The target is a DUF433 domain-containing protein from bacteria, and the binder is a nanobody; residues of both are numbered sequentially along the chains shown.

Target: MQKYQGLIVSDPKIMMGKPVIAGTRITVELILEKLAAGETIEQILEAHPRLTREAIQAALAFAADALRSDVVYPINEAAK

Starting nanobody: QVQLVESGGGLVQAGGSLTLSCVASGRSIIYYSMGWFRQAPGKEREFVAAINADDGSTNYADSVKGRFTISRDDAKNTVYLQMNSLKPEETAVYYCAASDSDRGIRNPAKYNYWGQGTQVTVSS

Predicted starting complex, target first:
């Protein structure tokens, strides 16, 4: 089973362990920064020949999962 | 915005070696393709070497292949150019530059951030 189609990896020897697109040094955070700055997917693919549309989609999926887990203030589940 | 400062230039005899350094501040170099360019008196700025952000691969001008090595030290936010077997025609101001794009890294127009340059003089 390949989470994010196997496209997101972390290796402490690459970019200090930041999540990157497999086989590259392109971080998930860089992809998010470019999108937030208003670059289109097509512009990002042009600037980064090693990226695919699938890799950008995987980066977004990874970021959504990370955000869901990132800041958690435990709520007592008895209040449900 | 990244700011770039070159150092390590100077006078060297033909056949000698120099190491240029480019220290970056304001942002980490991990996000940029980094290049070295040079400009001799009366000539246009020309490509010397580059290291791609996206995969760490290197590119060299044909005239310097086998003699020059570009490298980066991300922890020191520094790019290096090791220059060996220097020739008098390599006398120039050497510039460090950074690009947001991993395409067209031989083209100076692709670089938006430039250092002020360091003089390298190779005597006969």
């Amino acid at each position: 089973m390949q989470k994010y189609q196997g496209l997101i990896v972390s290796d402490p020897k690459i970019m200090m362990g930041k999540p990157v697109i497999a086989g590259t040094r392109i971080t998930v955070e860089l992809i998010l920064e470019k999108l937030a700055a208003g670059e289109t997917i097509e512009q990002i693919l042009e600037a980064h020949p090693r990226l695919t549309r699938e890799a950008i989609q995987a980066a977004l999926a990874f970021a959504a999962d990370a955000l869901r887990s990132d800041v958690v203030y435990p709520i007592n589940e008895a209040a449900k | 915005q990244v700011q770039l400062v070159e150092s390590g230039g100077g006078l060297v005899q033909a056949g000698g070696s120099l190491t240029l350094s480019c220290v970056a501040s304001g942002r980490s170099i991990i996000y940029y393709s980094m290049g070295w360019f040079r400009q001799a008196p009366g000539k246009e700025r020309e490509f010397v070497a580059a290291i791609n952000a996206d995969d760490g691969s290197t590119n060299y001008a044909d005239s310097v292949k086998g003699r020059f090595t570009i490298s980066r030290d991300d922890a020191k936010n520094t790019v290096y150019l090791q220059m060996n077997s220097l020739k008098p025609e390599e006398t120039a101001v050497y510039y460090c530059a950074a690009s947001d794009s991993d395409r067209g890294i031989r083209n100076p127009a692709k670089y938006n951030y430039w250092g002020q340059g360091t003089q390298v003089t190779v005597s006969s």

Every structure and every binding effect described here is computed, not measured, and would need experiments to confirm it.

The first variant carries two neighbouring mutations in CDR2, D55→Q and G56→D. It binds the target worse, probably. In the starting design, the binder's D55 packs against the target's R50 and forms a salt bridge with it, while G56 only grazes the target's R25. After the change, neither Q55 nor D56 settles into a dependable position. Q55 has no charge to offer R50, which may explain part of the loss, but the two mutations came together and can't be separated. D55 and G56 stay.

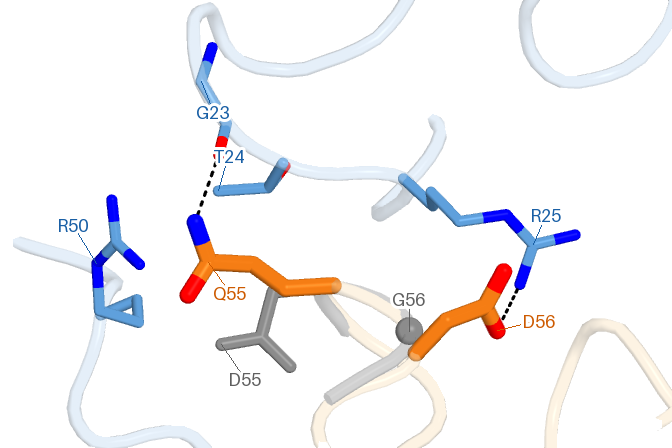
D55→Q and G56→D in the binder, with the old side chains in gray, the new ones in orange and the target's G23, T24, R25 and R50 in blue. In every panel, a dashed line is a polar contact in that particular model; the text counts only contacts that most of the models share.

The next variant changes the same glycine alone, G56→Y. Should this mutation be made, recognition of the target will probably deteriorate. Glycine has no side chain and makes little use of R25. Tyrosine could in principle stack on an arginine, but the model finds no reliable placement for it, perhaps because the ring is too bulky for this spot. G56 is kept.

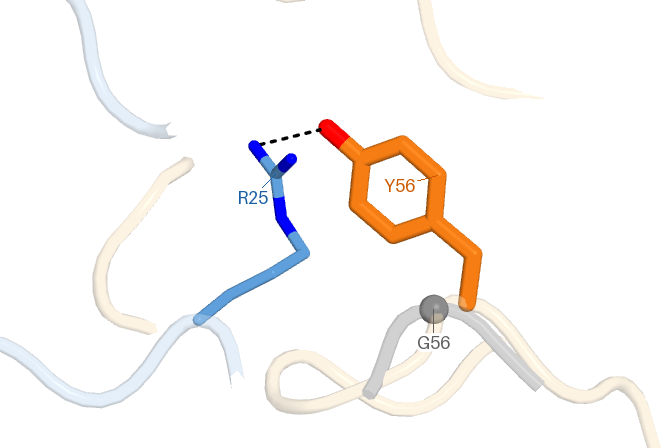
G56→Y in CDR2 of the binder, shown with the target's R25.

Two positions back in the same loop comes D54→E. The substitution is predicted to reduce affinity for the target. D54 is a busy residue: its backbone pairs with the backbone of the target's R25, and its side chain hydrogen-bonds to H48 and packs on I26 and H48. Glutamate keeps the negative charge but is longer, and its position is no longer modelled with confidence. The likely inference is that charge alone is not enough here and that the shorter acid fits better. D54 remains.

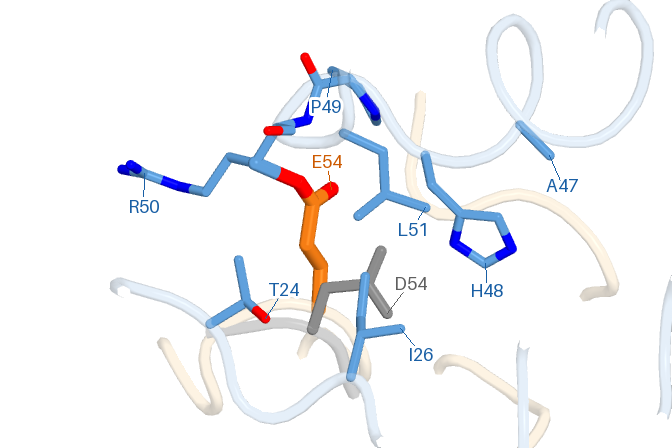
D54→E in CDR2 of the binder, among the target's T24, I26, A47, H48, P49, R50 and L51.

Position 56 comes up again, this time as G56→L. The interface with the target after this mutation is plausibly more stable, by a plain margin in the prediction. Where glycine only grazed R25, L56 packs against it, and the backbone of the binder's A53 now hydrogen-bonds to R25 as well. An arginine side chain has a long aliphatic stretch beneath its charge, and a mid-sized greasy residue can plausibly cover it. L56 is carried forward, and this variant becomes the best design so far.

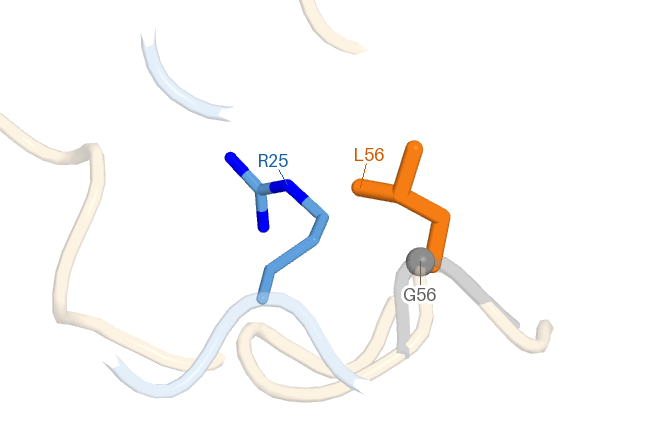
G56→L in CDR2 of the binder, shown with the target's R25.

With L56 in place, the next variant is D54→Y. For D54→Y and binding to the target, the predicted direction is downward, and steeply so. The aspartate's pairing with R25, its hydrogen bond to H48 and its packing on I26 and H48 are all missing from the confident contacts, and the tyrosine has no settled position. A large aromatic ring replaces a small acid, so both the charge and the fit are probably lost. D54 stays.

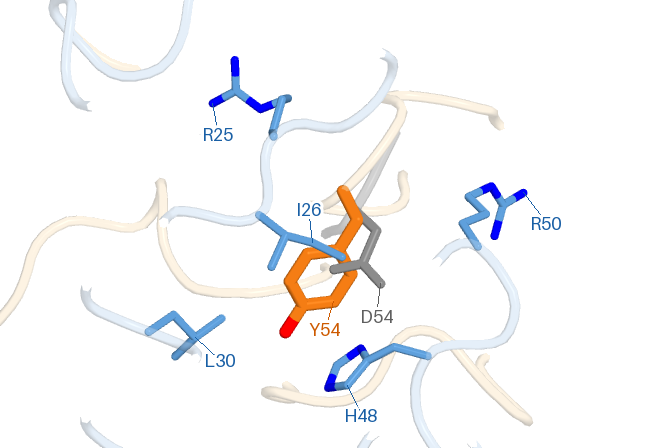
D54→Y in CDR2 of the binder, with the target's R25, I26, L30, H48 and R50.

In CDR1, Y31→F removes a single hydroxyl group. In comparison to the best design so far, the binder carrying it shows a predicted loss of affinity for the target. Y31 hydrogen-bonds to the target's K18 and E29 and packs on T27, E29 and L30. F31 keeps only the packing on L30. The binder's S101 gains a hydrogen bond to the backbone of A47, but that doesn't make up the difference. The ring seems to need some polar character in this setting. Y31 is retained.

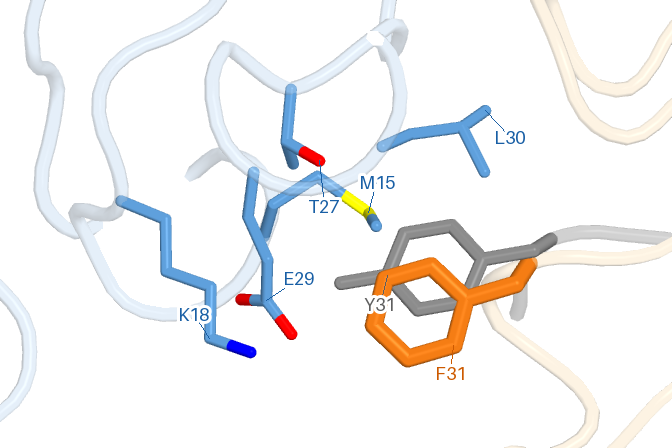
Y31→F in CDR1 of the binder, with the target's M15, K18, T27, E29 and L30.

Back in CDR2, the variant A53→F puts a large ring where there was a methyl group. It binds the target far worse, probably. The alanine's contribution is a hydrogen bond from its backbone to R25, and with phenylalanine that contact is no longer confidently modelled. The simplest inference is crowding: a small residue lets the backbone come close, and a bulky one may not. A53 stays.

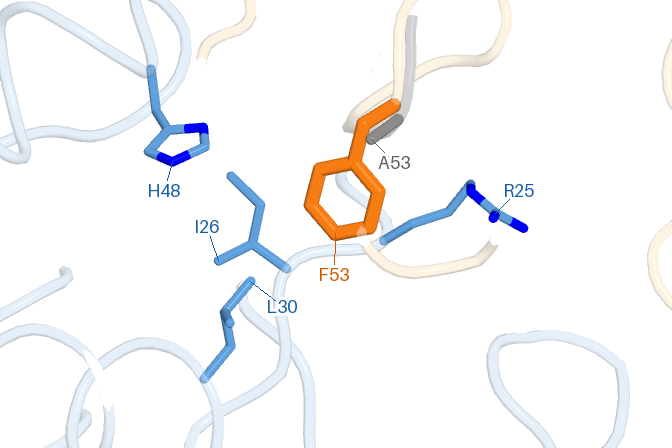
A53→F in CDR2 of the binder, with the target's R25, I26, L30 and H48.

The next variant moves to CDR3 with D102→S. Should this mutation be made, recognition of the target will improve, and the predicted gain is large. The backbone of residue 102 pairs with the backbone of the target's A47 both before and after, so that contact is not what changes. What appears is a second backbone pairing to A47, from the neighbouring R103. A small, uncharged polar side chain may simply suit this stretch better than an acid. S102 is carried forward alongside L56.

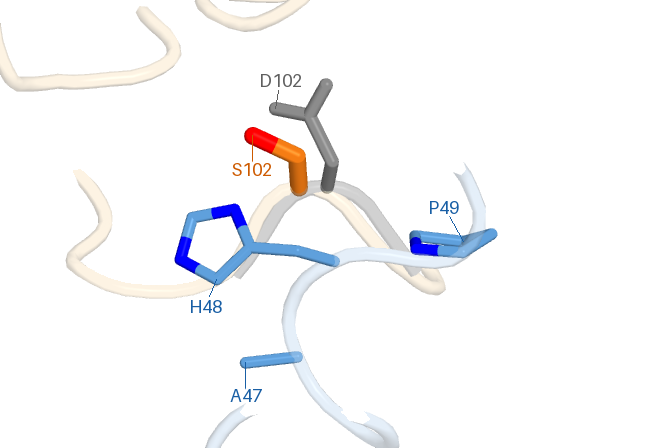
D102→S in CDR3 of the binder, with the target's A47, H48 and P49.

Two mutations then arrive together, Y31→H in CDR1 and R103→N in CDR3. The pair is predicted to enhance affinity for the target. On paper it gives up a good deal. H31 packs on T27 and L30 but lacks the tyrosine's hydrogen bond to E29. N103 loses the arginine's salt bridge with E46 and its backbone pairing with A47, though its side chain still hydrogen-bonds to the backbone of E46 and it packs on A47 and P49. Elsewhere, the binder's R27 loses a salt bridge with E33, and D100 a backbone hydrogen bond to K34. The contacts therefore don't explain the gain, and nothing here shows which mutation earns it. Both H31 and N103 are carried forward.

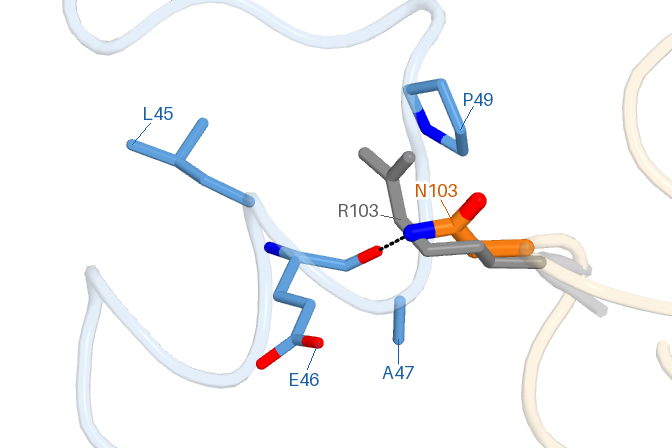
R103→N in CDR3 of the binder, with the target's L45, E46, A47 and P49.

The following variant pairs I30→H in CDR1 with D54→N in CDR2. The interface with the target after these mutations is plausibly much less stable. I30 packs on the target's M15, a contact between two greasy side chains to which histidine is less suited. Asparagine is close to aspartate in size but has no charge to set near R25 and H48. Neither new residue is placed with confidence, and the two effects can't be told apart. I30 and D54 both stay.

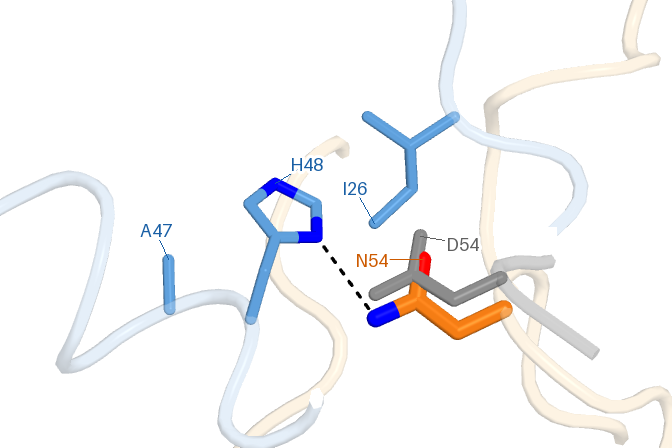
D54→N in CDR2 of the binder, with the target's I26, A47 and H48.

In CDR3, S101→N lengthens one polar side chain into another. For S101→N and binding to the target, the predicted direction is neither up nor down. Serine packs on A47, and so does asparagine. The backbone of I30 gains a hydrogen bond to R25, without visible benefit. Swapping one modest polar residue for another appears to be tolerated here. With no advantage to carry forward, S101 is kept.

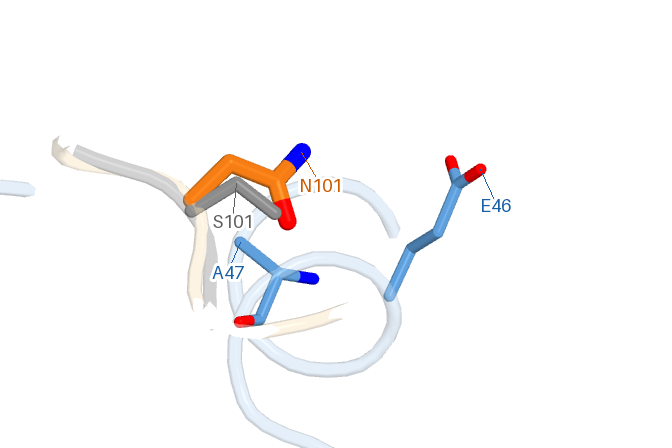
S101→N in CDR3 of the binder, with the target's E46 and A47.

Next is N103→L, also in CDR3. In comparison to the best design so far, the binder carrying it shows a predicted loss of affinity for the target. The asparagine's side chain hydrogen-bonds to the backbone of E46, which leucine can't do. L103 packs on E46 and P49 instead, and I30 again gains its backbone bond to R25, but greasy contact is evidently a poor exchange in the model. N103 stays.

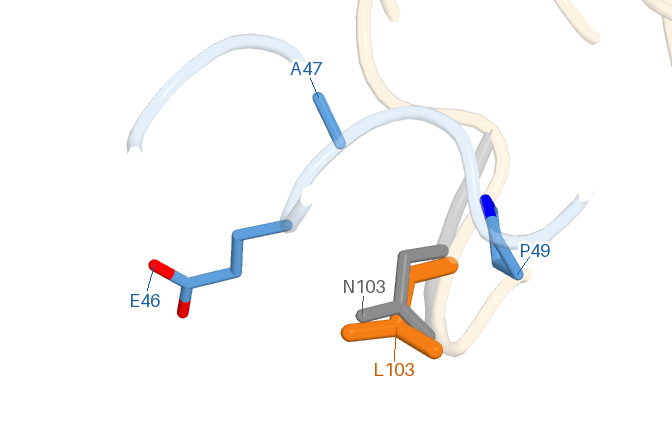
N103→L in CDR3 of the binder, with the target's E46, A47 and P49.

Another double variant joins H31→V in CDR1 to A53→E in CDR2. It binds the target far worse, probably. That is surprising for the glutamate, which keeps the backbone hydrogen bond to R25 and adds a salt bridge to the same residue. R27 also regains its salt bridge with E33. V31 packs on L30 but loses T27, and it has neither the ring nor the polarity of histidine. That may contribute, but the listed contacts don't account for so large a drop, and the two mutations can't be untangled. H31 and A53 remain.

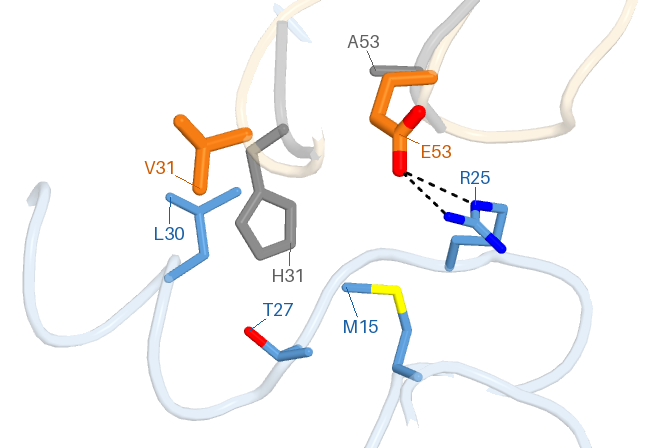
H31→V and A53→E in the binder, with the target's M15, R25, T27 and L30.

The variant S102→V returns to the position where serine replaced aspartate. Should it be made, recognition of the target will probably deteriorate badly. The backbone pairing with A47 survives, and the valine even packs on P49, while N103 loses its packing on A47. Backbone pairing is thus not sufficient by itself. A bulkier, nonpolar side chain seems poorly suited to this position. S102 is kept.

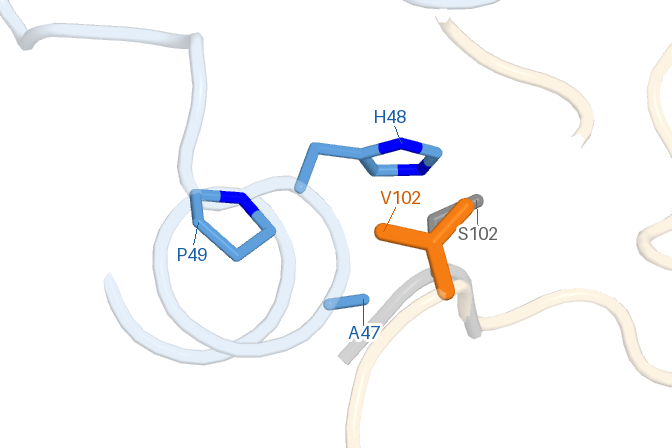
S102→V in CDR3 of the binder, with the target's A47, H48 and P49.

At the CDR2 aspartate, the next variant is D54→V. The substitution is predicted to reduce affinity for the target severely. V54 is confidently placed: it still pairs through its backbone with R25 and packs on T24, I26 and R50. S101 and S102 even pick up hydrogen bonds to the backbone of A47, and S102 another to H48. What is gone is the aspartate's own hydrogen bond to H48, along with its negative charge, and a valine can replace neither. D54 stays.

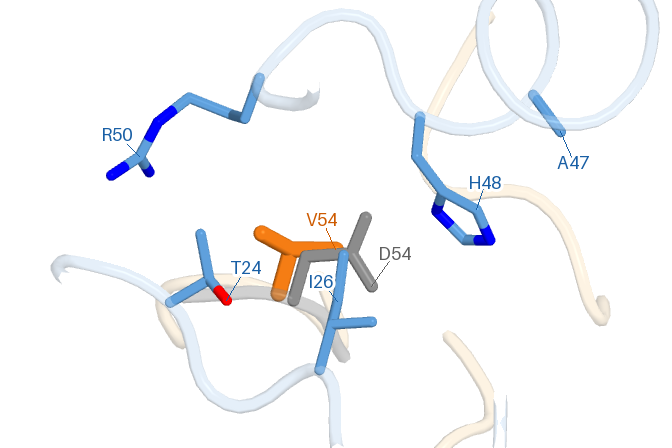
D54→V in CDR2 of the binder, with the target's T24, I26, A47, H48 and R50.

Two mutations come next, N52→E in CDR2 and N103→P in CDR3. The interface with the target after them is plausibly far less stable. N52 has no steady contact with the target, whereas E52 forms a salt bridge with R50. P103 packs on E46, A47 and P49 but lacks the side-chain hydrogen bond to the backbone of E46, a likely part of the cost. How much each mutation contributes is unknown. N52 and N103 remain.

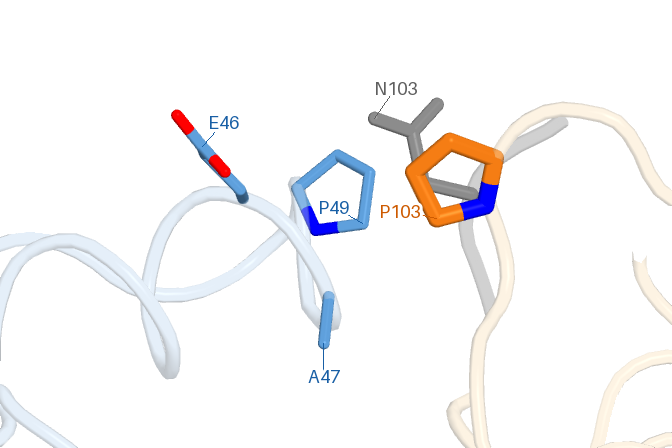
N103→P in CDR3 of the binder, with the target's E46, A47 and P49.

The variant D100→H changes a CDR3 residue at the margin of the interface. For D100→H and binding to the target, no shift is predicted in either direction. The aspartate comes only loosely near K34, A47 and H48, and the histidine is just as loosely near K34 and H48. Even a change of charge matters little where there is so little contact. D100 is kept.

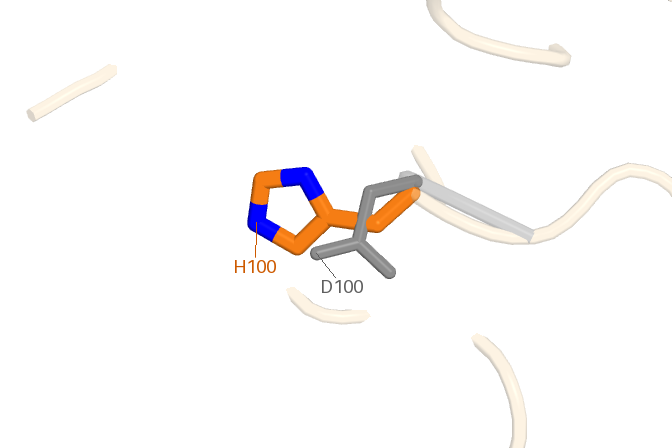
D100→H in CDR3 of the binder, where no target residue is close enough to be drawn.

Another pair follows, H31→K in CDR1 and A53→Y in CDR2. In comparison to the best design so far, the binder carrying both shows a large predicted loss of affinity for the target. H31's packing on T27 and L30 and A53's backbone bond to R25 both drop out of the confident picture. Lysine replaces a ring with a flexible charged chain, and tyrosine brings bulk to a position held by a small residue. Either could be at fault. H31 and A53 stay.

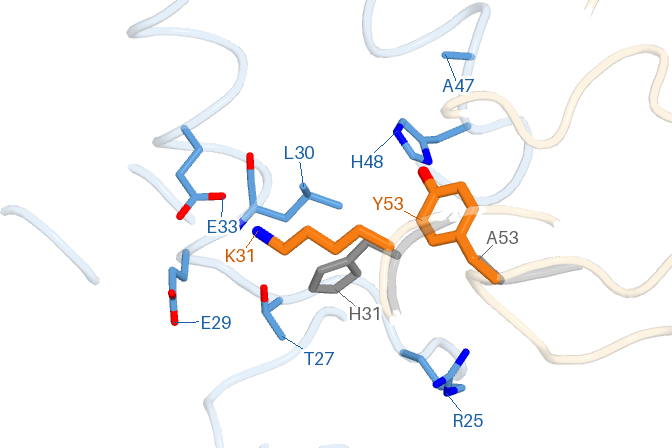
H31→K and A53→Y in the binder, laid onto the earlier design's pose, with the target's R25, T27, E29, L30, E33, A47 and H48.

The last variant combines D54→G in CDR2 with N103→Y in CDR3. It binds the target far worse, probably. Glycine has no side chain with which to reach H48 or pack on I26, and tyrosine is much larger than the asparagine that bonds to the backbone of E46. Neither residue has a reliable modelled position, and the share of each in the loss stays open.

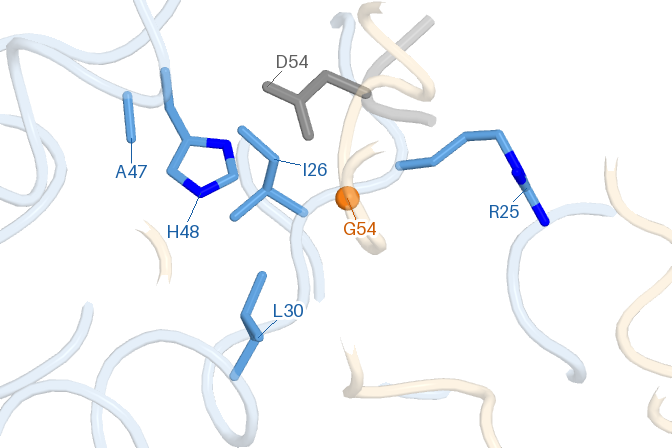
D54→G in CDR2 of the binder, with the target's R25, I26, L30, A47 and H48.

The overall best is therefore the design carrying G56→L, D102→S, Y31→H and R103→N, predicted to bind far better than the starting nanobody, through a confidently modelled interface.

Final nanobody: QVQLVESGGGLVQAGGSLTLSCVASGRSIIHYSMGWFRQAPGKEREFVAAINADDLSTNYADSVKGRFTISRDDAKNTVYLQMNSLKPEETAVYYCAASDSSNGIRNPAKYNYWGQGTQVTVSS

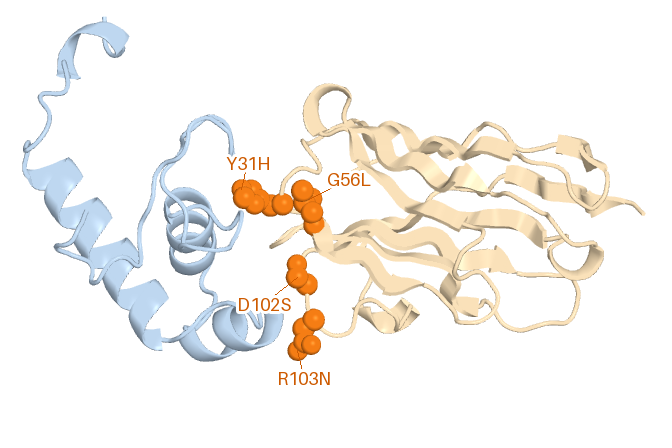
The whole final complex, with the target in pale blue, the binder in pale orange and the side chains that differ from the start as orange spheres.

What the predictions favor for this target is a binder that meets R25 and H48 with CDR2 and the stretch from E46 to P49 with CDR3. The firmest requirement is aspartate at position 54. Glutamate, tyrosine and valine each fail there on their own, and asparagine and glycine fail in company, so a short side chain with a negative charge looks best. Next to it, position 53 should stay small: phenylalanine alone is costly, and the variants with tyrosine or glutamate, each paired with another mutation, do no better. Position 56 favors a medium-sized greasy residue such as leucine, which can lie on R25, over glycine or a bulky tyrosine. Aspartate at 55, facing R50, is worth keeping, though it was only tested alongside a second change.

In CDR3, position 102 favors a small, uncharged polar residue. Serine outdoes both aspartate and valine, even though all three make the same backbone pairing with A47. Position 103 favors a side chain that can hydrogen-bond to the backbone of E46. Asparagine does this and leucine can't; whether asparagine truly beats arginine is unsettled, because that swap came with Y31→H. Positions 100 and 101 are more forgiving.

In CDR1, position 31 seems to want a ring with some polarity, resting on L30. Phenylalanine is worse than tyrosine, while histidine is supported only as part of a pair. I30, against M15, is best left greasy, with the same caution.

The main things to avoid are bulk at 53, any loss of the short acid at 54, and a greasy residue at 102 or 103. It is also unwise to judge a mutation by counting its contacts: several variants here gain a salt bridge or a hydrogen bond and are still predicted to bind far worse.